# Designing a minibinder against a DOG1 domain protein

Our target is a DOG1 domain-containing protein from a flowering plant: MFVDSSLAHYDQMAYLKSIVMKSDVLHIISGVWMTPAERCCMWMGGFRPSELIKMLSSHIEPLTEQQILGVCGLQQSTRETEEALSQGLEALNLSLSDTITSDSLSCLSTMDNYMGQMAVAVNKLATLEGFIRQADNLRQQTLHRLYQILTTRQMARCLLAIAEYFHRLRALSSLWLARPRHE

We start from this 94-residue minibinder: SSKKKLKKLIKIIEEFKKEFNLPGFDYDGMIAYVKELMNSDDDDDDDDDDVEEIIELIFEEFEIFDEMFEAVDKADEDDEDPKAILKKLLGFFL

The predicted pose of the binder on its target:
């Protein structure tokens, strides 16, 4: 019940993030409001699930042979999906950059060309939102599939380890920002 | 005691670097700064007071995490319901 409640909390956070993304995807992706340590950890607006599984494995030992196979399979399938999403985002970034630079040089000839370029740019930004939603879905699915493999105690330790990891990241960020700088 | 916490903080930074080695993050600069704090004779610097407060808060939270890990392990040892432990964890982070 309470592991289910913790997972429901993370699902609700992903849902709320998706609502905000509809009006502010560039702000979420830019990371300009984030601390340096948070930006270094970001993959498509959040943590990278395969790295999280890797971090968690020391906290859930001992594992049965069935659990080892399940976690290894989850790690592999998660990495494959991550790679596909990363390749898609890279292709989109290249296409968006080309649209901005190439069409700026030729846009002066007609208003129809300008309006067409704006429509293409809007469609590419909607595609970016789609990649971020797929990354959030992967994060949610990874945690839920992990719970299907693990015992309730092991999953409790995972949720605690995730919270401690983000505390370490926040602590590092706070110390980084508080130190004296000469600018 | 304060120097002991600063040594632990250096270890935490080193372990985080080893585990993740985030690009663009200046781990060595952070470690050098913490070592400078350990060796400083200027105890009355107001800027350092803010940093010391941040460090104290950081270690208070680590102690809470240590207690929670022990509680989860003890609940399993005593056949207590792990769900009660998760309720505490959920309240702590929510």
């Amino acid at each position: 019940m309470f592991v289910d409640s913790s997972l429901a909390h993370y699902d609700q956070m992903a849902y709320l993030k998706s609502i905000v993304m509809k009006s502010d995807v560039l702000h979420i992706i830019s990371g300009v409001w984030m601390t340096p340590a948070e930006r270094c950890c970001m993959w498509m607006g959040g943590f990278r699930p395969s790295e999280l599984i890797k971090m968690l494995s020391s906290h859930i030992e001992p594992l049965t042979e069935q659990q080892i196979l399940g976690v290894c399979g989850l790690q592999q399938s998660t990495r494959e999906t991550e790679e596909a999403l990363s390749q898609g985002l890279e292709a989109l970034n290249l296409s968006l950059s080309d649209t901005i630079t190439s069409d700026s040089l030729s846009c002066l000839s007609t208003m129809d060309n300008y309006m067409g370029q704006m429509a293409v740019a809007v469609n590419k930004l909607a595609t970016l939102e789609g990649f971020i939603r797929q990354a959030d879905n992967l994060r949610q699915q990874t945690l839920h599939r992990l719970y299907q493999i693990l015992t309730t105690r092991q999953m409790a330790r995972c949720l605690l380890a995730i919270a401690e990891y983000f505390h370490r990241l926040r602590a590092l960020s706070s110390l980084w920002l508080a130190r004296p700088r000469h600018e | 005691s304060s120097k002991k916490k600063l040594k632990k903080l250096i270890k935490i930074i080193e372990e985080f670097k080893k585990e993740f080695n985030l690009p663009g993050f200046d781990y060595d600069g952070m470690i050098a700064y913490v070592k400078e704090l350990m060796n400083s004779d200027d105890d009355d610097d107001d800027d350092d007071d803010d940093v010391e407060e941040i460090i104290e808060l950081i270690f208070e939270e680590f102690e809470i995490f240590d207690e929670m890990f022990e509680a989860v392990d003890k609940a399993d040892e005593d056949d207590e319901d792990p769900k009660a432990i998760l309720k505490k964890l959920l309240g702590f982070f929510l």

The site is largely helical. Target Leu160, Leu172, Leu175 and Trp176 offer nonpolar surface, with the charged Arg153, Arg157, Glu164 and Arg168 alongside. All the structures and binding outcomes we discuss are a computer model's predictions, not measurements.

Each design makes substitutions in the template, our best binder so far, and is compared with it. Substitutions come in pairs, so we can seldom assign an effect to just one.

## The aromatic face

We begin with M30Y/K83Y, and predicted affinity decreases sharply. In the template, binder Met30 on helix 2 rests against target Leu175 and Trp176, while binder Lys83 has no lasting contact. A rigid tyrosine may fit poorly where flexible methionine sits, but the model cannot place this design reliably, so that is an inference.

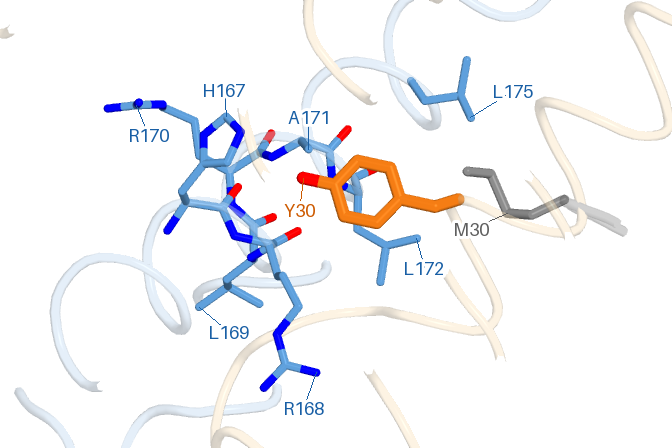
M30Y near target Leu172 and Leu175, overlaid on the template's pose, with the old side chain gray, the new one orange and target residues blue. Here and below, any dashes link polar atoms that lie close in one sampled model; a bond that most other predictions lack is treated as absent in the text.

With Y33F/F69K, the modelled interface deteriorates. Binder Tyr33 lies against target Arg179 and Pro180, and binder Phe69, on helix 3, covers target Arg157 and Leu160. No dependable pose emerges. The first substitution removes only a hydroxyl, whereas the second trades a ring for a positive charge beside an arginine, making it the likelier problem.

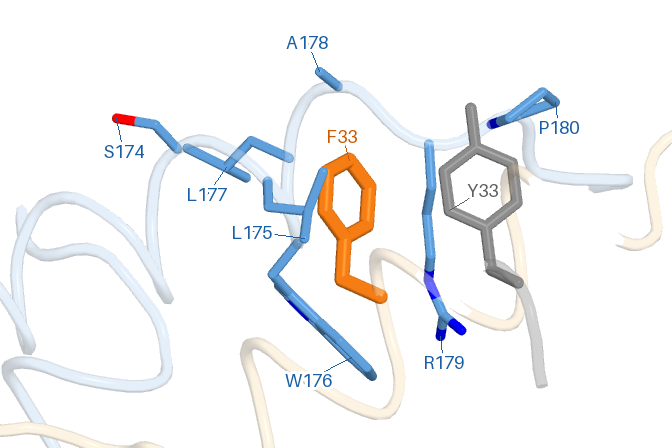
Y33F near target Arg179 and Pro180, overlaid on the template's pose.

F16L/F65W is expected to be a weaker binder. Binder Phe16, on helix 1, nestles among target Tyr165, Arg168, Leu169 and Leu172, and binder Phe65 meets target Ala163, Glu164 and His167. The new pose is uncertain, but leucine may underfill the first site, or tryptophan may crowd the second.

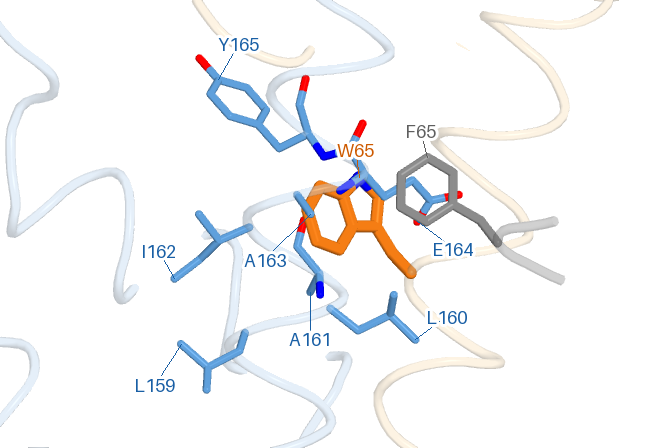
F65W near target Ala163 and Glu164, overlaid on the template's pose.

For F25H/F69K, predicted affinity decreases steeply, again without a settled pose. Binder Phe25 reaches from a loop to target Ala37, Leu172 and Trp176. Lys69 is shared with Y33F/F69K, so the deeper loss suggests that a polar histidine in this greasy patch costs more than removing the hydroxyl at binder position 33.

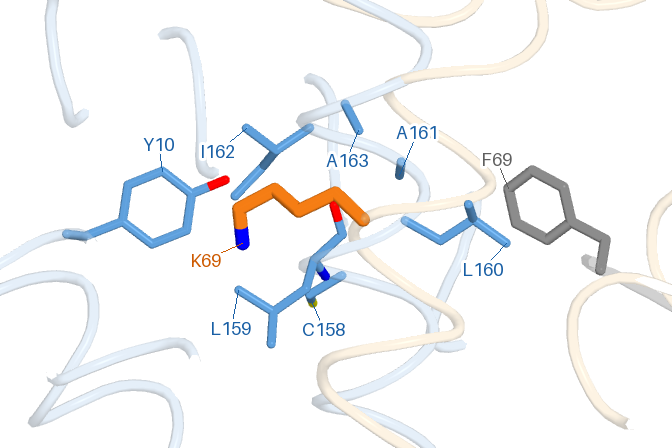
F69K near target Leu160 and Ala161, overlaid on the template's pose.

Next is F16L/F65R, which is expected to be a much weaker binder. It differs from F16L/F65W only at binder position 65, so arginine fares worse there than tryptophan. We have no trustworthy pose, but the contact with target Ala163 and His167 seems to favor a ring over a charge, even with target Glu164 nearby.

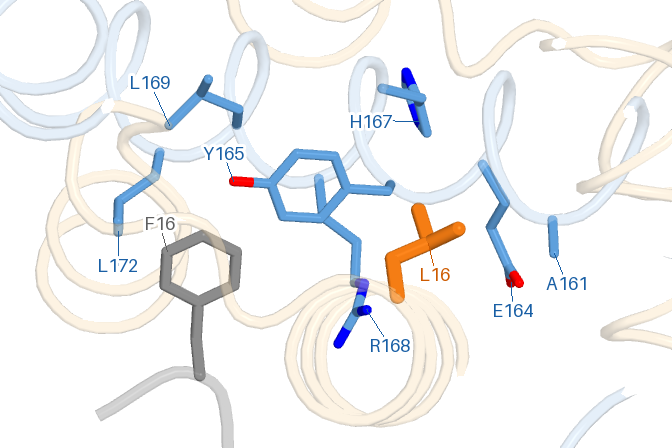
F16L near target Tyr165, Arg168, Leu169 and Leu172, overlaid on the template's pose.

## The loop after helix 1 and the helical contacts

The modelled interface deteriorates with L22E/E61D, and its geometry is unclear. Binder Leu22 touches target Cys40 and Cys41, while binder Glu61 hydrogen-bonds to target His167. Aspartate keeps the charge but may be too short for that bond, and glutamate may be ill suited to the nonpolar cysteines.

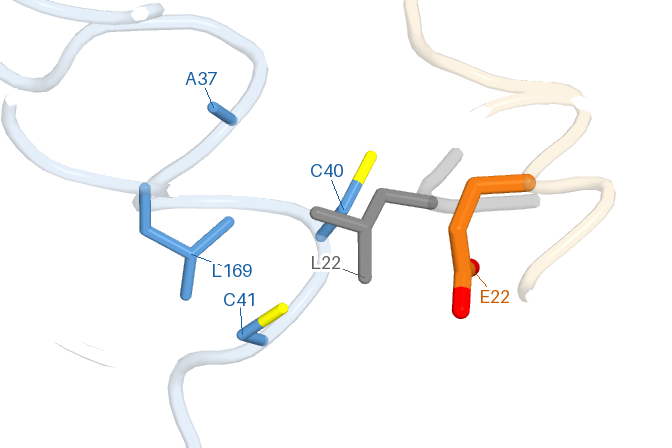
L22E with target Ala37, Cys40, Cys41 and Leu169.

I58F/F69L decreases predicted affinity. Binder Ile58 sits against target Ala171, and its backbone hydrogen-bonds to target His167. Both replacements stay hydrophobic, which points to shape: phenylalanine may be too bulky at 58, or leucine too small at 69. There is no reliable pose to tell us which.

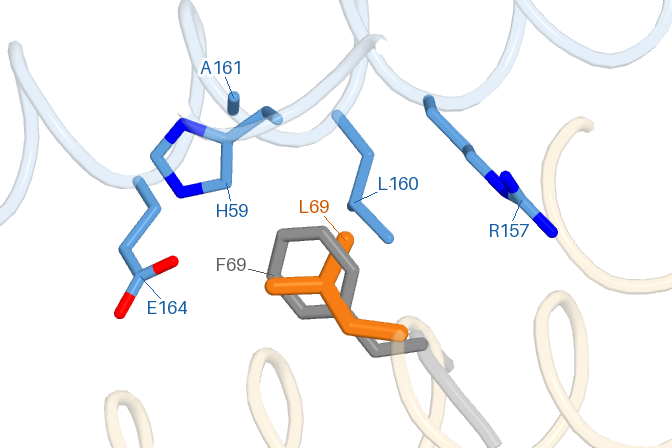
F69L with target Arg157, Leu160 and Ala161.

F69L/F93L is also expected to be a weaker binder, with no convincing placement. Binder Phe93, on helix 4, only grazes target Leu160 and Ala163. Every design that replaces binder Phe69 has lost ground, suggesting that its broad ring matters, although it is never changed alone.

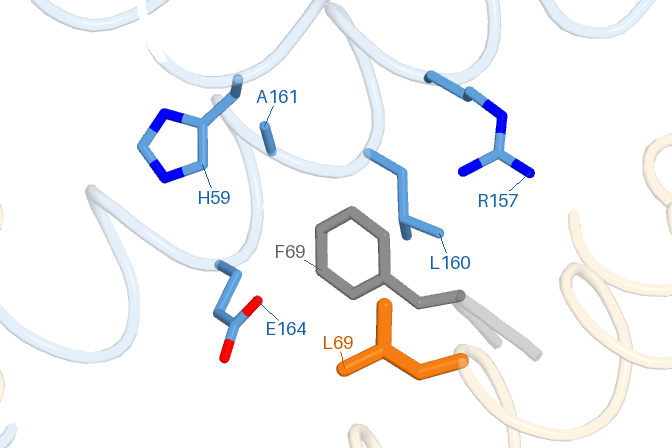
F69L beside target His59, Arg157, Leu160 and Glu164.

With L22F/L89Y, the modelled interface deteriorates badly. Binder Leu89 contacts target Leu160, and binder Leu22 the target's cysteine pair. Each gives way to a larger ring, so crowding is plausible, though the pose is too uncertain to show it.

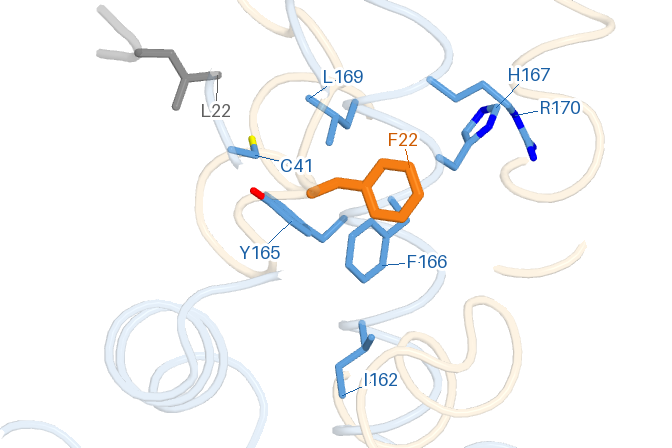
L22F near target Cys41, Tyr165 and Leu169, overlaid on the template's pose.

Predicted affinity decreases greatly for I13R/L22V, which also lacks a credible pose. Binder Ile13 lies on target Leu172, so arginine brings a charge to a hydrophobic contact. That looks more disruptive than shortening binder Leu22 to valine.

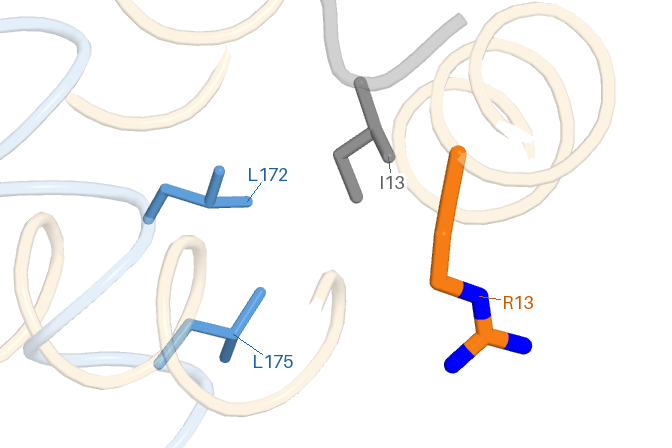
I13R near target Leu172 and Leu175, overlaid on the template's pose.

For L22P/L90W, predicted affinity increases, and this becomes the template. Binder Pro22 gives up the cysteine contacts, and position 90 has no persistent partner as either leucine or tryptophan, so their own contacts do not explain the gain.

Instead, the pose shifts. The backbones of binder Val72 and Asp73 now hydrogen-bond to target Arg153, and binder Leu86 meets target Leu159. Binder Glu19 loses its salt bridge to target Arg168, and binder Asp76 stops resting on target Arg153. Proline may stiffen the loop, or tryptophan may alter how helix 4 sits.

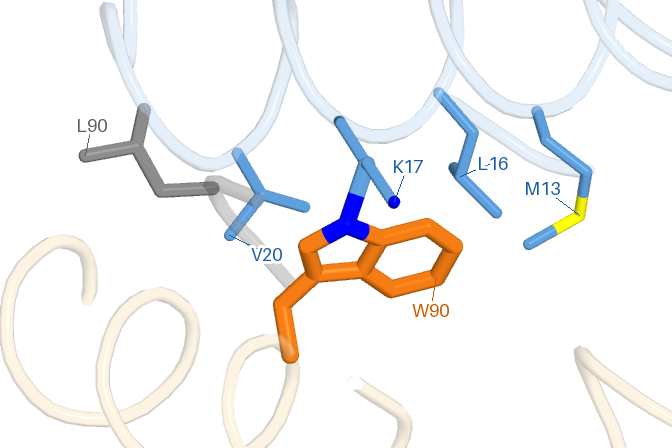
L90W near target Met13, Leu16, Lys17 and Val20, with the preceding binder overlaid on this design's pose.

## Helix 2, helix 4 and the edges of the site

Y33W/P82L is expected to be a stronger binder, and we carry both substitutions forward. Binder Trp33 keeps the contacts with target Arg179 and Pro180, and its larger ring also reaches target Leu175. On helix 4, binder Leu82 touches target Arg153 as well as Thr152, which proline already met. Either added contact could help.

The pose moves again. Binder Ile58 reaches target Leu175, while binder Glu77 meets target Thr151 and hydrogen-bonds to the backbone of target Thr152. Binder Val51 leaves target Ala178, and the recently gained contacts of binder Asp73 and Leu86 disappear.

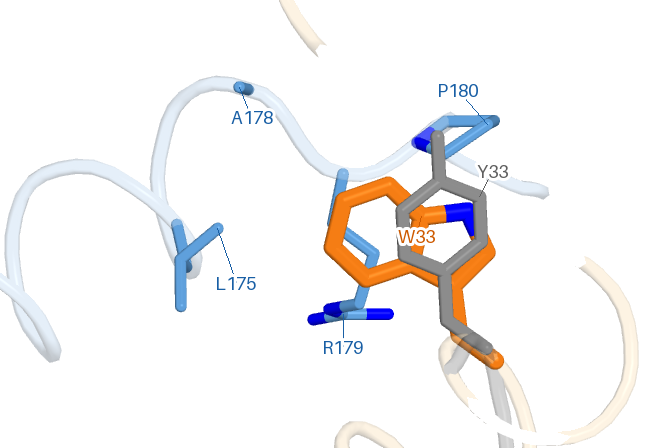
Y33W with target Leu175, Arg179 and Pro180, with the preceding binder overlaid on this design's pose.

L9Y/L86I decreases predicted affinity. Binder Tyr9 retains leucine's contact with target Leu175 and adds packing and a hydrogen bond at target Ala171, through that residue's backbone. Binder Ile86 adds target Thr152 and Leu159 to its existing neighbors, Tyr147, Met155 and Ala156. However, binder Ile58, Phe65 and Glu77 lose their contacts with target Leu175, Leu160 and Thr151, respectively. The local gains may come at the expense of the overall fit.

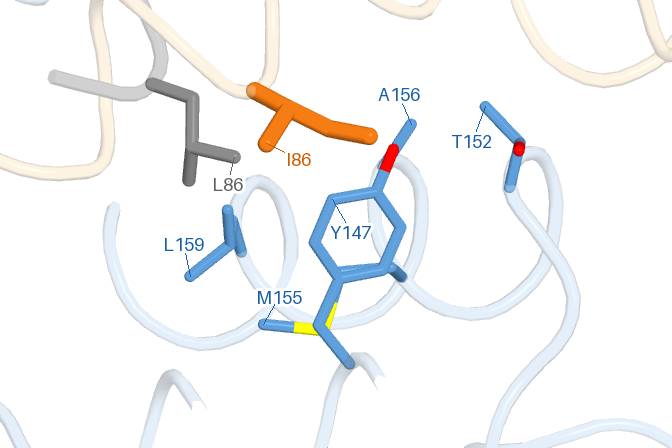
L86I with target Tyr147, Thr152, Met155, Ala156 and Leu159.

With P22V/D76K, the modelled interface is essentially unchanged, so we keep the template. Binder Pro22, which by now touches target Leu169, becomes a valine touching target Cys40. Binder position 76 only brushes target Arg153 with either charge, perhaps explaining why the reversal is tolerated.

Elsewhere, binder Asp26 gains a salt bridge to target Arg179 and binder Trp90 meets target Leu159, while binder Phe25, Met30 and Glu77 shed some packing. Valine's acceptability here also casts suspicion on the arginine in I13R/L22V, although the template has changed.

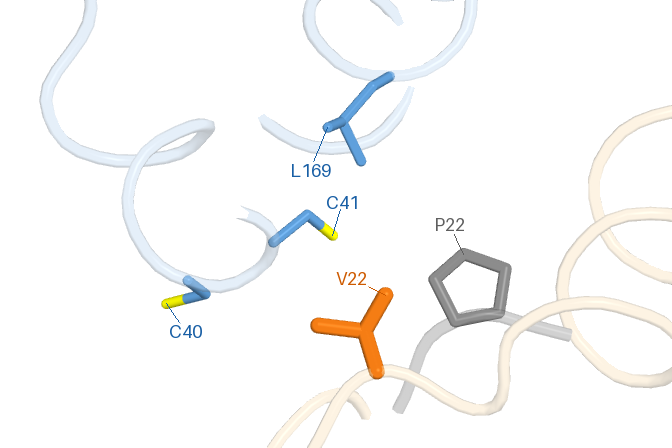
P22V with target Cys40, Cys41 and Leu169.

The modelled interface improves with D26P/L94Q, giving us a new template. Binder Pro26 rests on target Trp176, as aspartate did, but offers an uncharged ring and may steady the loop. At the binder's C-terminus, Gln94 exchanges leucine's packing on target Gln140 and Leu143 for a hydrogen bond to Gln140, a natural pairing of amides.

Helix 4 also engages further, with binder Leu86, Leu89 and Trp90 reaching target Thr152, Ala156 and Leu159, respectively. These gains apparently outweigh the packing lost between binder Phe65 and target Leu160, and between binder Glu77 and target Thr151 and Thr152.

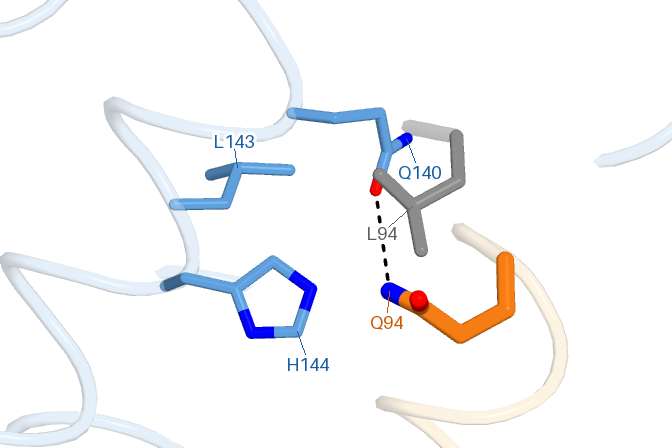
L94Q with target Gln140, Leu143 and His144.

F62L/F92L leaves predicted affinity about level, and the template stays. Binder Phe62 lies against target His167 and Arg168, whereas leucine only skims target Glu164 and Arg168. Binder Phe92 contacts target Leu26, whereas leucine just brushes target His27. Binder Val51 replaces Ile58 against target Leu175. Both rings appear dispensable in this setting, despite the thinner packing.

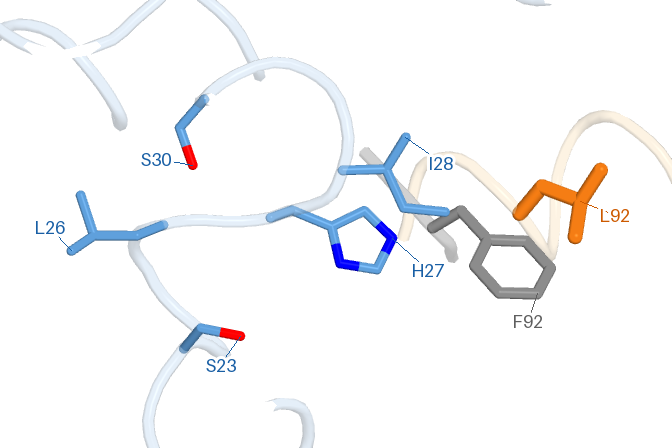
F92L with target Ser23, Leu26 and His27.

F20Y/D48H is expected to bind about as well as the template and is not adopted. Binder Tyr20 meets target Met55 and Tyr165 just as phenylalanine does, with no new hydrogen bond from its hydroxyl. Binder position 48 makes no sustained contact as either aspartate or histidine, consistent with the flat result.

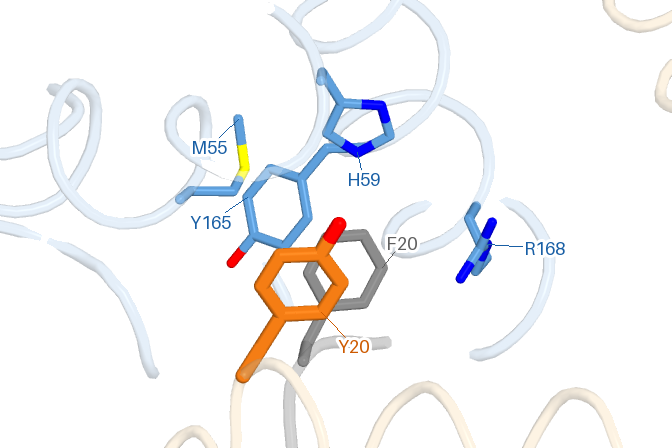
F20Y with target Met55, His59, Tyr165 and Arg168.

## What the target asks of a binder

The best design overall carries L22P/D26P/Y33W/P82L/L90W/L94Q. It is expected to be a much stronger binder than the starting design, and its interface is modelled with confidence.

Its sequence is: SSKKKLKKLIKIIEEFKKEFNPPGFPYDGMIAWVKELMNSDDDDDDDDDDVEEIIELIFEEFEIFDEMFEAVDKADEDDEDLKAILKKLWGFFQ

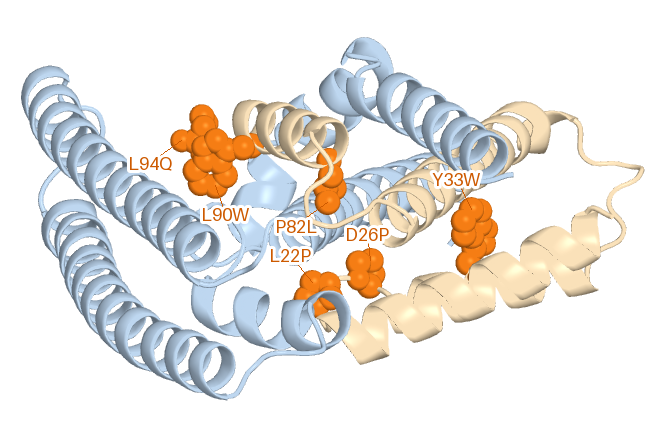
The whole complex, with the target pale blue, the binder pale orange and side chains that differ from the start as orange spheres.

The predictions favor a hydrophobic patch around target Leu169, Leu172, Leu175 and Trp176. The binder covers it with aliphatic Leu9, Ile13, Met30 and Ile58, aromatic Phe16 and Phe25, and the rings of Pro26 and Trp33. On helix 3, they favor keeping Phe65 against target Ala163 and His167, and Phe69 against target Arg157 and Leu160.

Helix 4 supplies another nonpolar surface. Binder Leu82, Leu86, Leu89, Trp90 and Phe93 spread across the target from Leu143 to Ile162, while binder Ile85 reaches target Leu16 and Val20. Polar partners complete the modelled interface: binder Glu61 pairs with target His167, Asp73 with Arg157, Glu77 with Arg153, and Gln94 with Gln140.

Remembering that substitutions were paired, the predictions argue against charged or polar replacements at binder positions 13, 25, 65 and 69, smaller side chains at 16 and 69, and bulkier rings at 9, 30, 58 and 89. They leave more latitude at 20, 48, 62, 76 and 92, and accept proline or valine at 22. Above all, they favor substitutions that suit the whole pose, since extra contacts at one position can accompany a weaker modelled interface.